# Editing an antibody Fv against a PknH-like domain

The target was a PknH-like extracellular domain-containing protein from Mycolicibacterium insubricum: MAALLPSAAEAADVAHTGPLGAPRTYTTLPAAVAGPSSPACTTTLMVGGGYGNKQTDVRGEAMAEGIGDTPSTVDVAVVRFDDRAGAQTFLDSVTASWAECSGKMITFAGDTVNWVAGPPKMTYGVHTVTRAKEGGQGFGCARAISVHANLVVDVISCNSDRTIVGRRSAQLVSFVLNRI

The starting binder was an antibody Fv: VH: QVQLQQSDAELVKPGASVKISCKASGYNLIFDFIHWVKQKPEQGLEWIGYILPINGITKYNEKFKGKATLTADKSSSTAYMQLNSLTSEDSAVYFCKMNLRSYWGQGTTLTVSS VL: DIVMTQSQKFMSTSLGNRVSVTCKASQNVGNYVAWFQQKPGQSPKTLIYSASTRNSGVPDRFTGSGSGTDFTLTINNVQSEDLAEYFCQQYYSTPRTFGGGTKLEIK

In silico complex, binder last:
Amino acid sequence: MAALLPSAAEAADVAHTGPLGAPRTYTTLPAAVAGPSSPACTTTLMVGGGYGNKQTDVRGEAMAEGIGDTPSTVDVAVVRFDDRAGAQTFLDSVTASWAECSGKMITFAGDTVNWVAGPPKMTYGVHTVTRAKEGGQGFGCARAISVHANLVVDVISCNSDRTIVGRRSAQLVSFVLNRI
Amino acid sequence: QVQLQQSDAELVKPGASVKISCKASGYNLIFDFIHWVKQKPEQGLEWIGYILPINGITKYNEKFKGKATLTADKSSSTAYMQLNSLTSEDSAVYFCKMNLRSYWGQGTTLTVSS
Amino acid sequence: DIVMTQSQKFMSTSLGNRVSVTCKASQNVGNYVAWFQQKPGQSPKTLIYSASTRNSGVPDRFTGSGSGTDFTLTINNVQSEDLAEYFCQQYYSTPRTFGGGTKLEIK
Repeated sequence: MAALLPSAAEAADVAHTGPLGAPRTYTTLPAAVAGPSSPACTTTLMVGGGYGNKQTDVRGEAMAEGIGDTPSTVDVAVVRFDDRAGAQTFLDSVTASWAECSGKMITFAGDTVNWVAGPPKMTYGVHTVTRAKEGGQGFGCARAISVHANLVVDVISCNSDRTIVGRRSAQLVSFVLNRI
Repeated sequence: QVQLQQSDAELVKPGASVKISCKASGYNLIFDFIHWVKQKPEQGLEWIGYILPINGITKYNEKFKGKATLTADKSSSTAYMQLNSLTSEDSAVYFCKMNLRSYWGQGTTLTVSS
Repeated sequence: DIVMTQSQKFMSTSLGNRVSVTCKASQNVGNYVAWFQQKPGQSPKTLIYSASTRNSGVPDRFTGSGSGTDFTLTINNVQSEDLAEYFCQQYYSTPRTFGGGTKLEIK
């Protein structure tokens, strides 16, 4: 599973970022962010959102550019399930959650900064959703997810230009899928 | 307007450790890079590193590797910097900041004295 | 590491004058340069980012210029509240590095 993850150089090439720093690798899904105004919107926030306890193995990595005050980021994970049906049930659940979150303002109690979720869509054949930071001067993130056999490929990328994040995330998913 | 609040000034002995906190009032900072900067009297500013709390990415100035450890608690929306094996060279004011357009924290004065 | 050099540590001027603070990078940093103002006992405040873009609330008399290796902060019509220390910073690569600072005084 770890061999499916792109190197920093491969990820930068595929996503057309600047040079990426050494990956921070992980083998357990990061805890979901608590407290968004709509619980369905949790699935737009990060890799690891929307999983229960049915996964059997995780290999992931997070990377950031060295350039700029707010560098681009990439988070790529491969998640194993017992079978394809489990992986597909996860994907169906997350994409339904994205549809429920679509067009909603994402707020946290006591927070003056909000996000707006876009509609779920297919980008280069990959399920994607984008969120834009209100007042973020174009900043946004996109989560992209695909299933192959019993594996889920789960990617999020962020950039100060939200118009490119969907493509970046989908291309990274496709890169990992082509290595399976 | 985002206001960054840091923990109070510290007076500590050489060899000790200290943990400085940084929290945004009215703003969830876990989605932003949090930078830490050192300033000694009559000297310039030194960038220590950053953390992106949502996914734990850190980057350190090589000069501060082993000296500083950057962490964050997503549930309390708080960033931390721990400084280890303190010497008089670590006596300084330490700032946290987010992006270039937002305010810096008020600074935390650290004094390391026998 | 990219070294940011502010060759003048101190500058003296009179109210109403024009003053220029210079900063030289040891290698090309494009326009990834910011300027900060710091008054005694206070946190730094961002004046300029992207070499020439004024931050919100910064008076028009502050201008930034340059690209590549040579950068200038110009203060036109110096006011009494401009008495401070000024730092440049590059954010082109890690580690981010600051100039040594230039203290502006009024005679």

Numbering is sequential along each chain, with no antibody scheme applied. All structures and outcomes here were computed from models of the complex, and none was measured.

The site spread across several strands and loops. In the starting model, VH Phe31 of CDR-H1 lay against target Leu45, Phe108 and Trp115, while VH Asp32 paired with target Lys133. CDR-H2 covered the target strand from Ala62 to Ala64. The adjoining target loop, Gly66 to Asp69, was met by CDR-H3, CDR-L1 and CDR-L3. Each variant was compared with its parent, the best design up to that point.

## VH Leu52Lys/Ile57Thr

Predicted affinity decreased sharply with VH Leu52Lys/Ile57Thr, and the starting design remained the parent. In CDR-H2, Leu52 had only grazed target Thr73, whereas Ile57 had rested on target Ala62, Met63 and Ala64. The variant could not be placed reliably, so there were no new contacts to read. Adding a charge and shrinking a hydrophobic side chain may have suited this largely nonpolar surface poorly, but the two effects could not be separated.

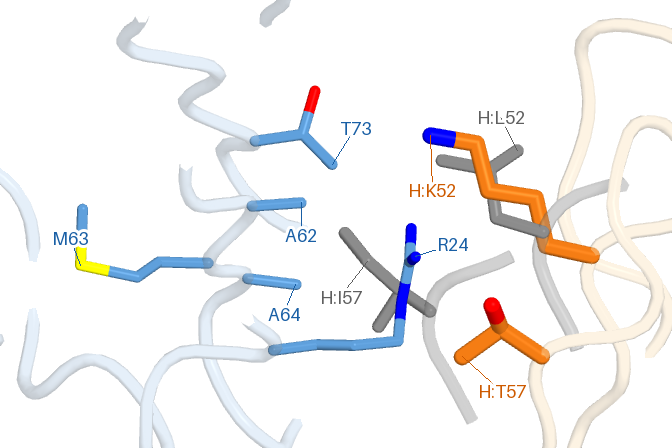
VH Leu52Lys/Ile57Thr, with old side chains in gray, new ones in orange, and target Arg24, Ala62, Met63, Ala64 and Thr73 in blue. The close-ups each come from a single predicted structure, whose polar contacts are dashed; the text goes by what most predictions agree on, which may be fewer bonds.

## VH Tyr27Leu

VH Tyr27Leu was computed to be unfavorable and was dropped. The CDR-H1 tyrosine had touched target Val113 and hydrogen-bonded to target Lys133. Leucine kept only the valine contact, and elsewhere VH Phe33 and Lys74 lost contacts while VH Tyr50 gained some. The lack of a polar tip near the lysine may have contributed.

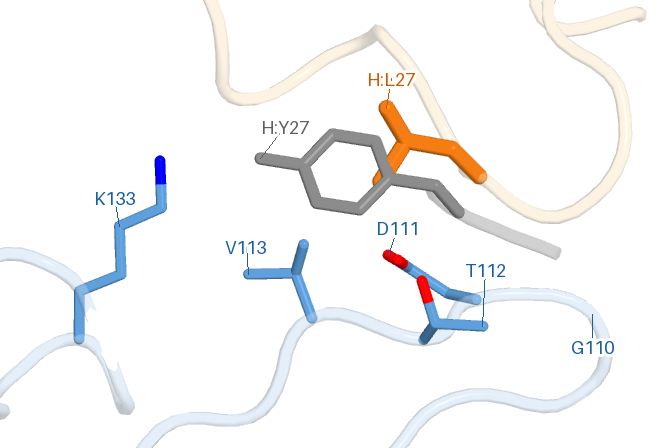
VH Tyr27Leu beside target Thr112, Val113 and Lys133.

## VH Arg101Pro

With VH Arg101Pro, predicted binding was stronger, and this variant became the parent. The CDR-H3 arginine had merely brushed target Gln137, while proline settled against target Gly135. CDR-H1 also shifted: VH Tyr27 moved from target Val113 to Thr112 and Asn114, VH Asn28 reached target Phe108, and VH Gly26 lost its hydrogen bonds to target Thr112. Proline restricts the backbone, so it may have steadied the loop where a long, flexible side chain had done little.

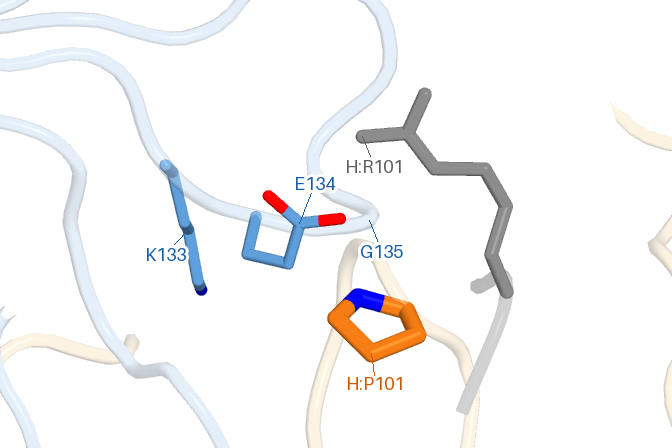
VH Arg101Pro near target Lys133, Glu134 and Gly135, with the old binder laid onto the new pose.

## VL Arg96Tyr

VL Arg96Tyr increased predicted affinity and was carried forward. In the parent, this CDR-L3 arginine had bonded to the backbone of target Gly66 and Gly68 and formed a salt bridge with target Asp69. Tyrosine kept the Gly68 bond and lay against Asp69. Nearby, a backbone bond to target Gly68 passed from VL Tyr91 to VL Tyr92, and VH Asn99 gained a bond to target Thr70. Burying a charge is costly even when it is paired, which may be why a neutral ring fitted this loop better.

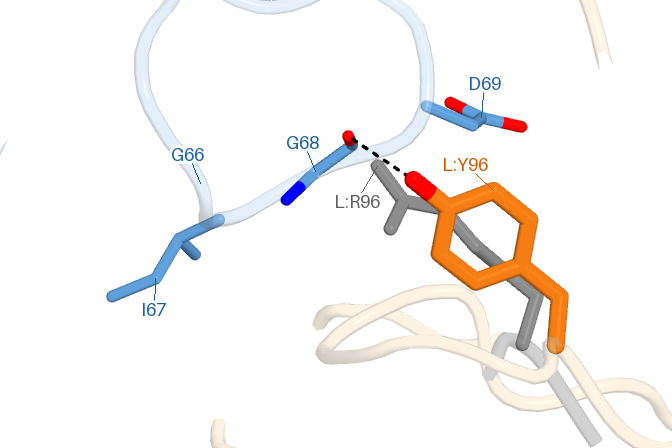
VL Arg96Tyr at the target loop from Gly66 to Asp69.

## VH Ile30Val

Predicted binding was essentially unchanged by VH Ile30Val, so the parent stayed. Both side chains touched target Val33 from CDR-H1, suggesting that isoleucine's extra carbon added little.

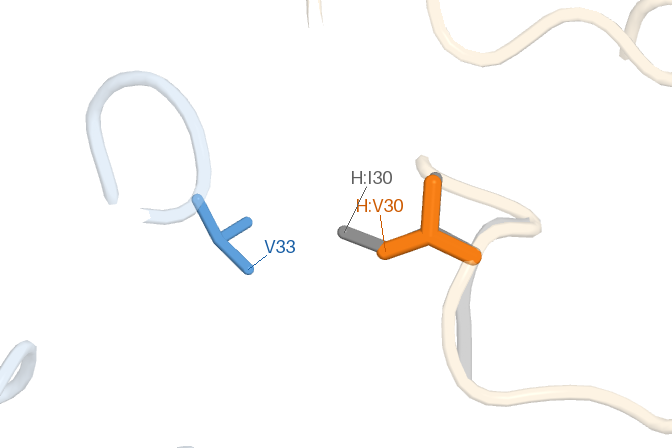
VH Ile30Val next to target Val33.

## VH Phe31Asp

VH Phe31Asp made predicted binding far weaker and was discarded. The phenyl ring had nestled among target Val33, Leu45, Phe108 and Trp115. With aspartate the Fv adopted a different pose, in which this residue made only a backbone hydrogen bond to target Arg162. A carboxylate is a poor partner for a hydrophobic cluster, and the edit probably removed an anchor of the original pose.

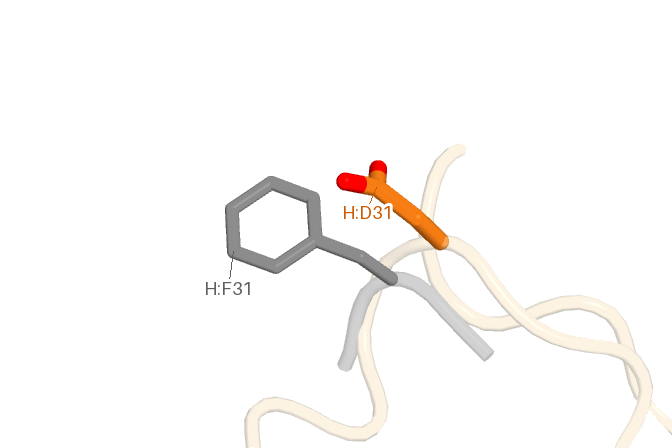
VH Phe31Asp, with the old binder laid onto the new pose and no target residue close enough to draw.

## VL Tyr91Phe

VL Tyr91Phe was computed to be neutral and was not adopted. Either ring lay against target Asp69 from CDR-L3, and phenylalanine took over the backbone bond to target Gly68 from VL Tyr92. VL Tyr49 also switched its hydrogen bond from target Gln137 to Asp69. Contacts were mostly traded, and the hydroxyl appeared dispensable.

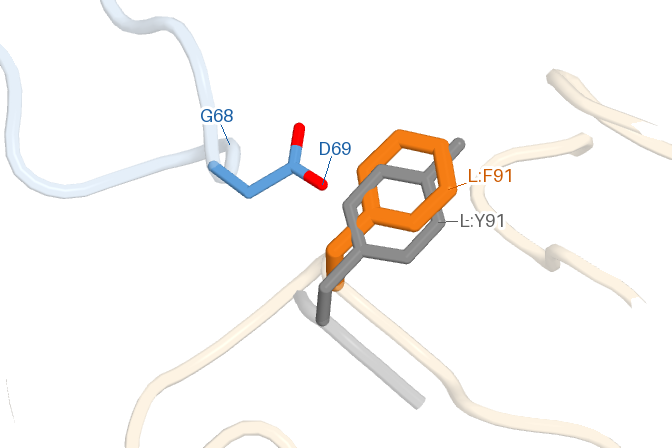
VL Tyr91Phe beside target Gly68 and Asp69.

## VH Asn99Thr

Predicted affinity held level with VH Asn99Thr, leaving the parent in place. The CDR-H3 asparagine had hydrogen-bonded to target Asp69 and Thr70. Threonine retained the Thr70 bond but simply rested against Asp69, which gained a salt bridge with VH Lys97. That and other small gains may have offset the lost bonds.

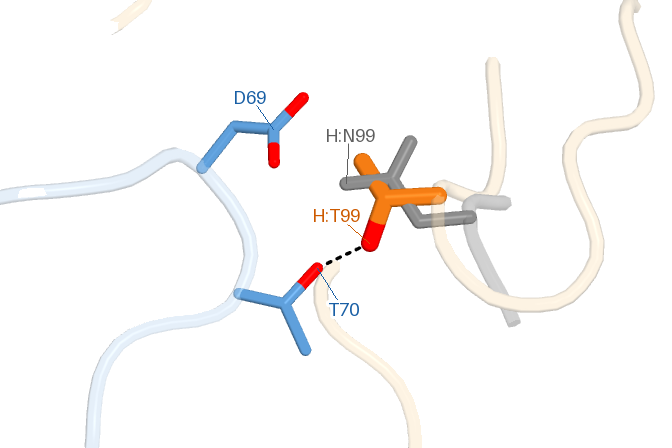
VH Asn99Thr with target Asp69 and Thr70.

## VL Tyr92Phe

VL Tyr92Phe left predicted binding about the same and was not kept. Both residues contacted target Ile67 and bonded backbone to backbone with target Gly68, and neither interaction needed the hydroxyl.

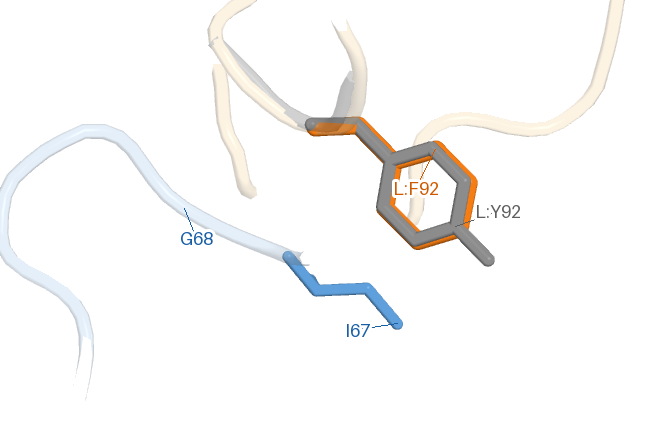
VL Tyr92Phe alongside target Ile67 and Gly68.

## VH Asn28Thr/VL Tyr96Lys

The pair VH Asn28Thr/VL Tyr96Lys was computed to be strongly unfavorable, and the parent stood. Threonine stayed against target Phe108 but bonded to target Asp111 in place of Asn114, as CDR-H1 returned toward its starting contacts. Lysine preserved tyrosine's contacts with target Gly68 and Asp69, although VH Asn99 lost a bond to Asp69. These modest changes did not explain so large a loss. Restoring a charge at VL 96 may have hurt, but neither edit was tried alone.

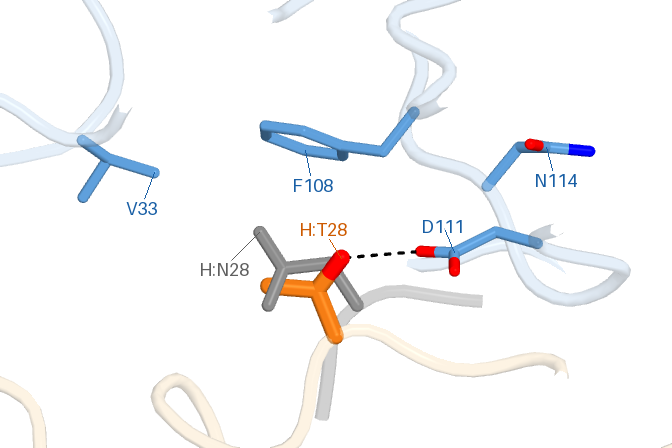
VH Asn28Thr among target Val33, Phe108, Asp111 and Asn114.

## VH Leu100Phe/VL Tyr96Glu

Predicted affinity decreased greatly for VH Leu100Phe/VL Tyr96Glu, which was set aside. In CDR-H3, phenylalanine kept leucine's contact with target Thr70 and its backbone bond to target Lys133, but lost target Phe139. Glutamate made no stable contact where tyrosine had engaged target Gly68 and Asp69. Repulsion from Asp69 was a plausible cause, though both edits could have contributed.

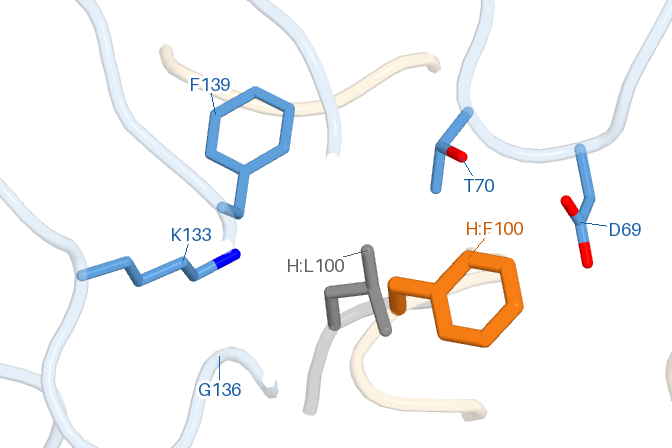
VH Leu100Phe near target Thr70, Lys133, Gly136 and Phe139.

## VH Asn99Ser/VL Tyr91Phe

VH Asn99Ser/VL Tyr91Phe was computed to be favorable, and both edits entered the parent. Serine gave up asparagine's hydrogen bonds to target Asp69 and Thr70 and sat against Asp69 instead. VL Phe91 kept its Asp69 contact, closed onto target Gly68 and took the backbone bond from VL Tyr92. Since Tyr91Phe alone had been neutral, the gain seemed to require the serine, by itself or in combination. A smaller side chain may have let the target loop seat more snugly.

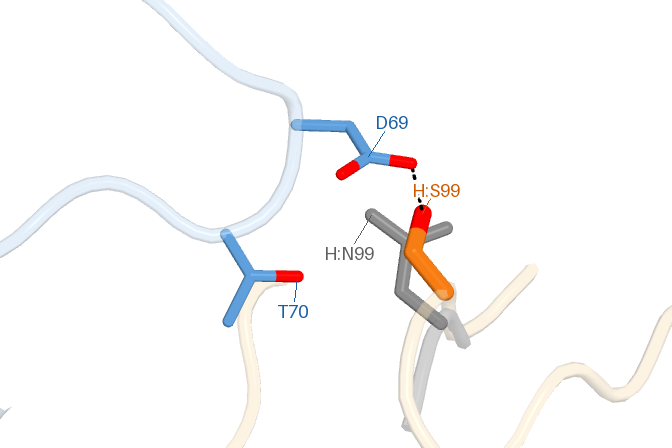
VH Asn99Ser beside target Asp69 and Thr70.

## VH Leu100Phe

On its own, VH Leu100Phe gave weaker predicted binding, so leucine was retained. The backbone bond to target Lys133 survived, but the side chain exchanged target Gly136 and Phe139 for Thr70 and Gln137. Both variants with this ring lost the Phe139 contact, suggesting that leucine's shape matched that spot better.

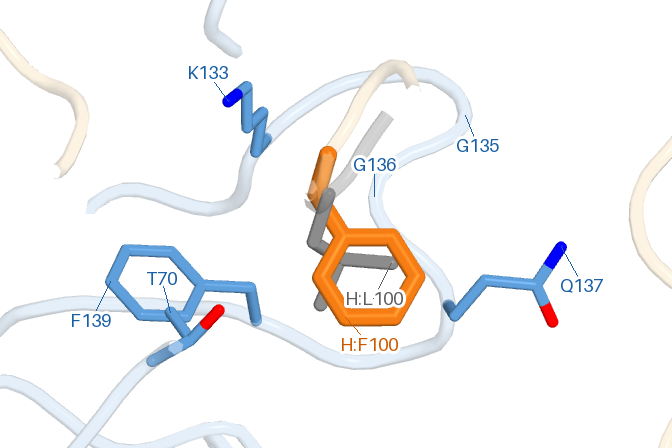
VH Leu100Phe with target Thr70, Lys133, Gly136, Gln137 and Phe139.

## VH Tyr27Glu/Ile57Leu

VH Tyr27Glu/Ile57Leu produced no clear change in predicted affinity and was not carried forward. Where tyrosine had lain on target Thr112 and Asn114, glutamate touched target Val113, made a backbone bond to Asp111 and formed a salt bridge with Lys133. VH Asp32 lost its own bridge to that lysine, so the ion pair had merely changed hands. Leucine kept target Ala62 and Met63 but lost Ala64.

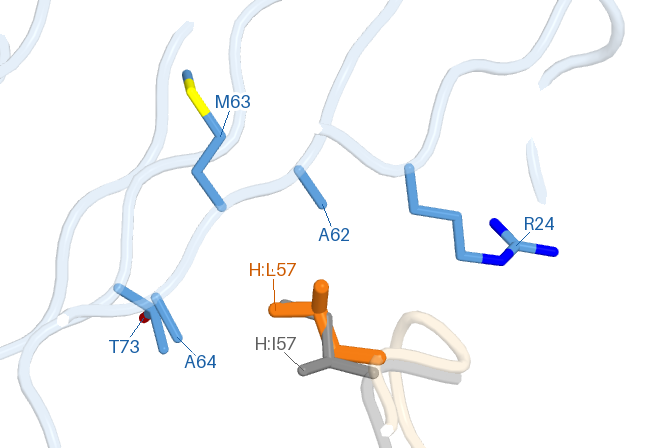
VH Ile57Leu by target Ala62, Met63 and Ala64.

## VH Ile54Leu/Asn55Arg

Predicted binding was comparable with VH Ile54Leu/Asn55Arg, and the parent was unchanged. Leucine met target Met46 as isoleucine had. Arginine preserved asparagine's contacts with target Arg24 and Ala62, reached target Tyr26 and Pro30, and formed a salt bridge with target Asp75. The added contacts brought no net benefit, perhaps because ordering and desolvating an arginine has its own cost.

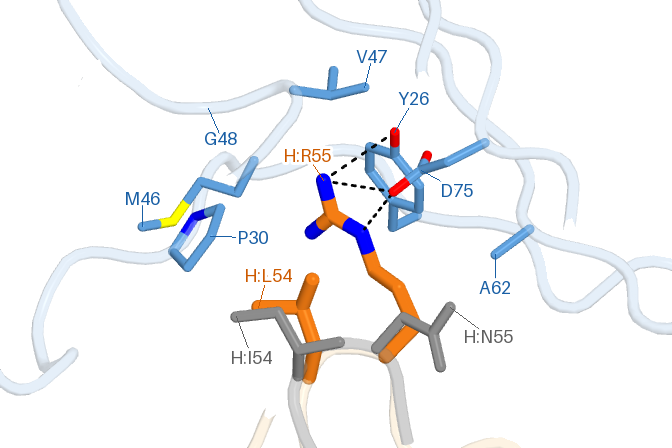
VH Ile54Leu/Asn55Arg among target Tyr26, Pro30, Met46, Ala62 and Asp75.

## VH Asn28Gly

VH Asn28Gly was computed to be about neutral and was not adopted. Glycine lost the contact with target Phe108, and its backbone bond went to target Asp111 instead of Asn114. The asparagine side chain apparently mattered little, or adjustments elsewhere made up for it.

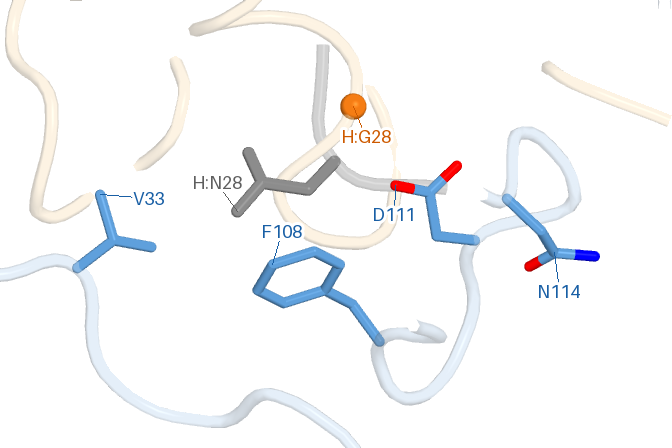
VH Asn28Gly near target Phe108, Asp111 and Asn114.

## VH Asn99Ser/Arg101Pro with VL Tyr91Phe/Arg96Tyr

The best design carried these four edits, had a confidently modelled interface, and was predicted to bind far more strongly than the start.

Its sequence was: VH: QVQLQQSDAELVKPGASVKISCKASGYNLIFDFIHWVKQKPEQGLEWIGYILPINGITKYNEKFKGKATLTADKSSSTAYMQLNSLTSEDSAVYFCKMSLPSYWGQGTTLTVSS VL: DIVMTQSQKFMSTSLGNRVSVTCKASQNVGNYVAWFQQKPGQSPKTLIYSASTRNSGVPDRFTGSGSGTDFTLTINNVQSEDLAEYFCQQFYSTPYTFGGGTKLEIK

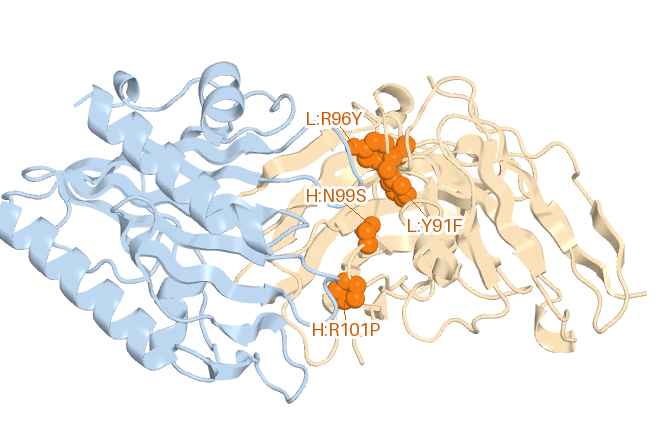
The final complex, with the target in pale blue, the binder in pale orange and the side chains changed from the start as orange spheres.

## What this target wants

The predictions favored hydrophobic side chains on the target's nonpolar patches: phenylalanine at VH 31 against target Val33, Leu45, Phe108 and Trp115, and leucine at VH 100 against target Gly136 and Phe139. Isoleucine or leucine served at VH 54 and 57. An acidic CDR-H1 residue, VH Asp32 in the best design, paired with target Lys133.

Around target Gly68 and Asp69, the models preferred uncharged side chains, with tyrosine at VL 96 and a small serine at VH 99 alongside phenylalanine at VL 91. Proline was favored over arginine at VH 101. VH 28, 30 and 55 and VL 92 each tolerated a substitution without gain.

The predictions argued against aspartate at VH 31, leucine at VH 27 and phenylalanine at VH 100. Lysine or glutamate at VL 96, and VH Lys52 with Thr57, also looked worth avoiding, though that evidence came only from paired edits. Overall, close fit appeared to matter more to predicted affinity than extra salt bridges.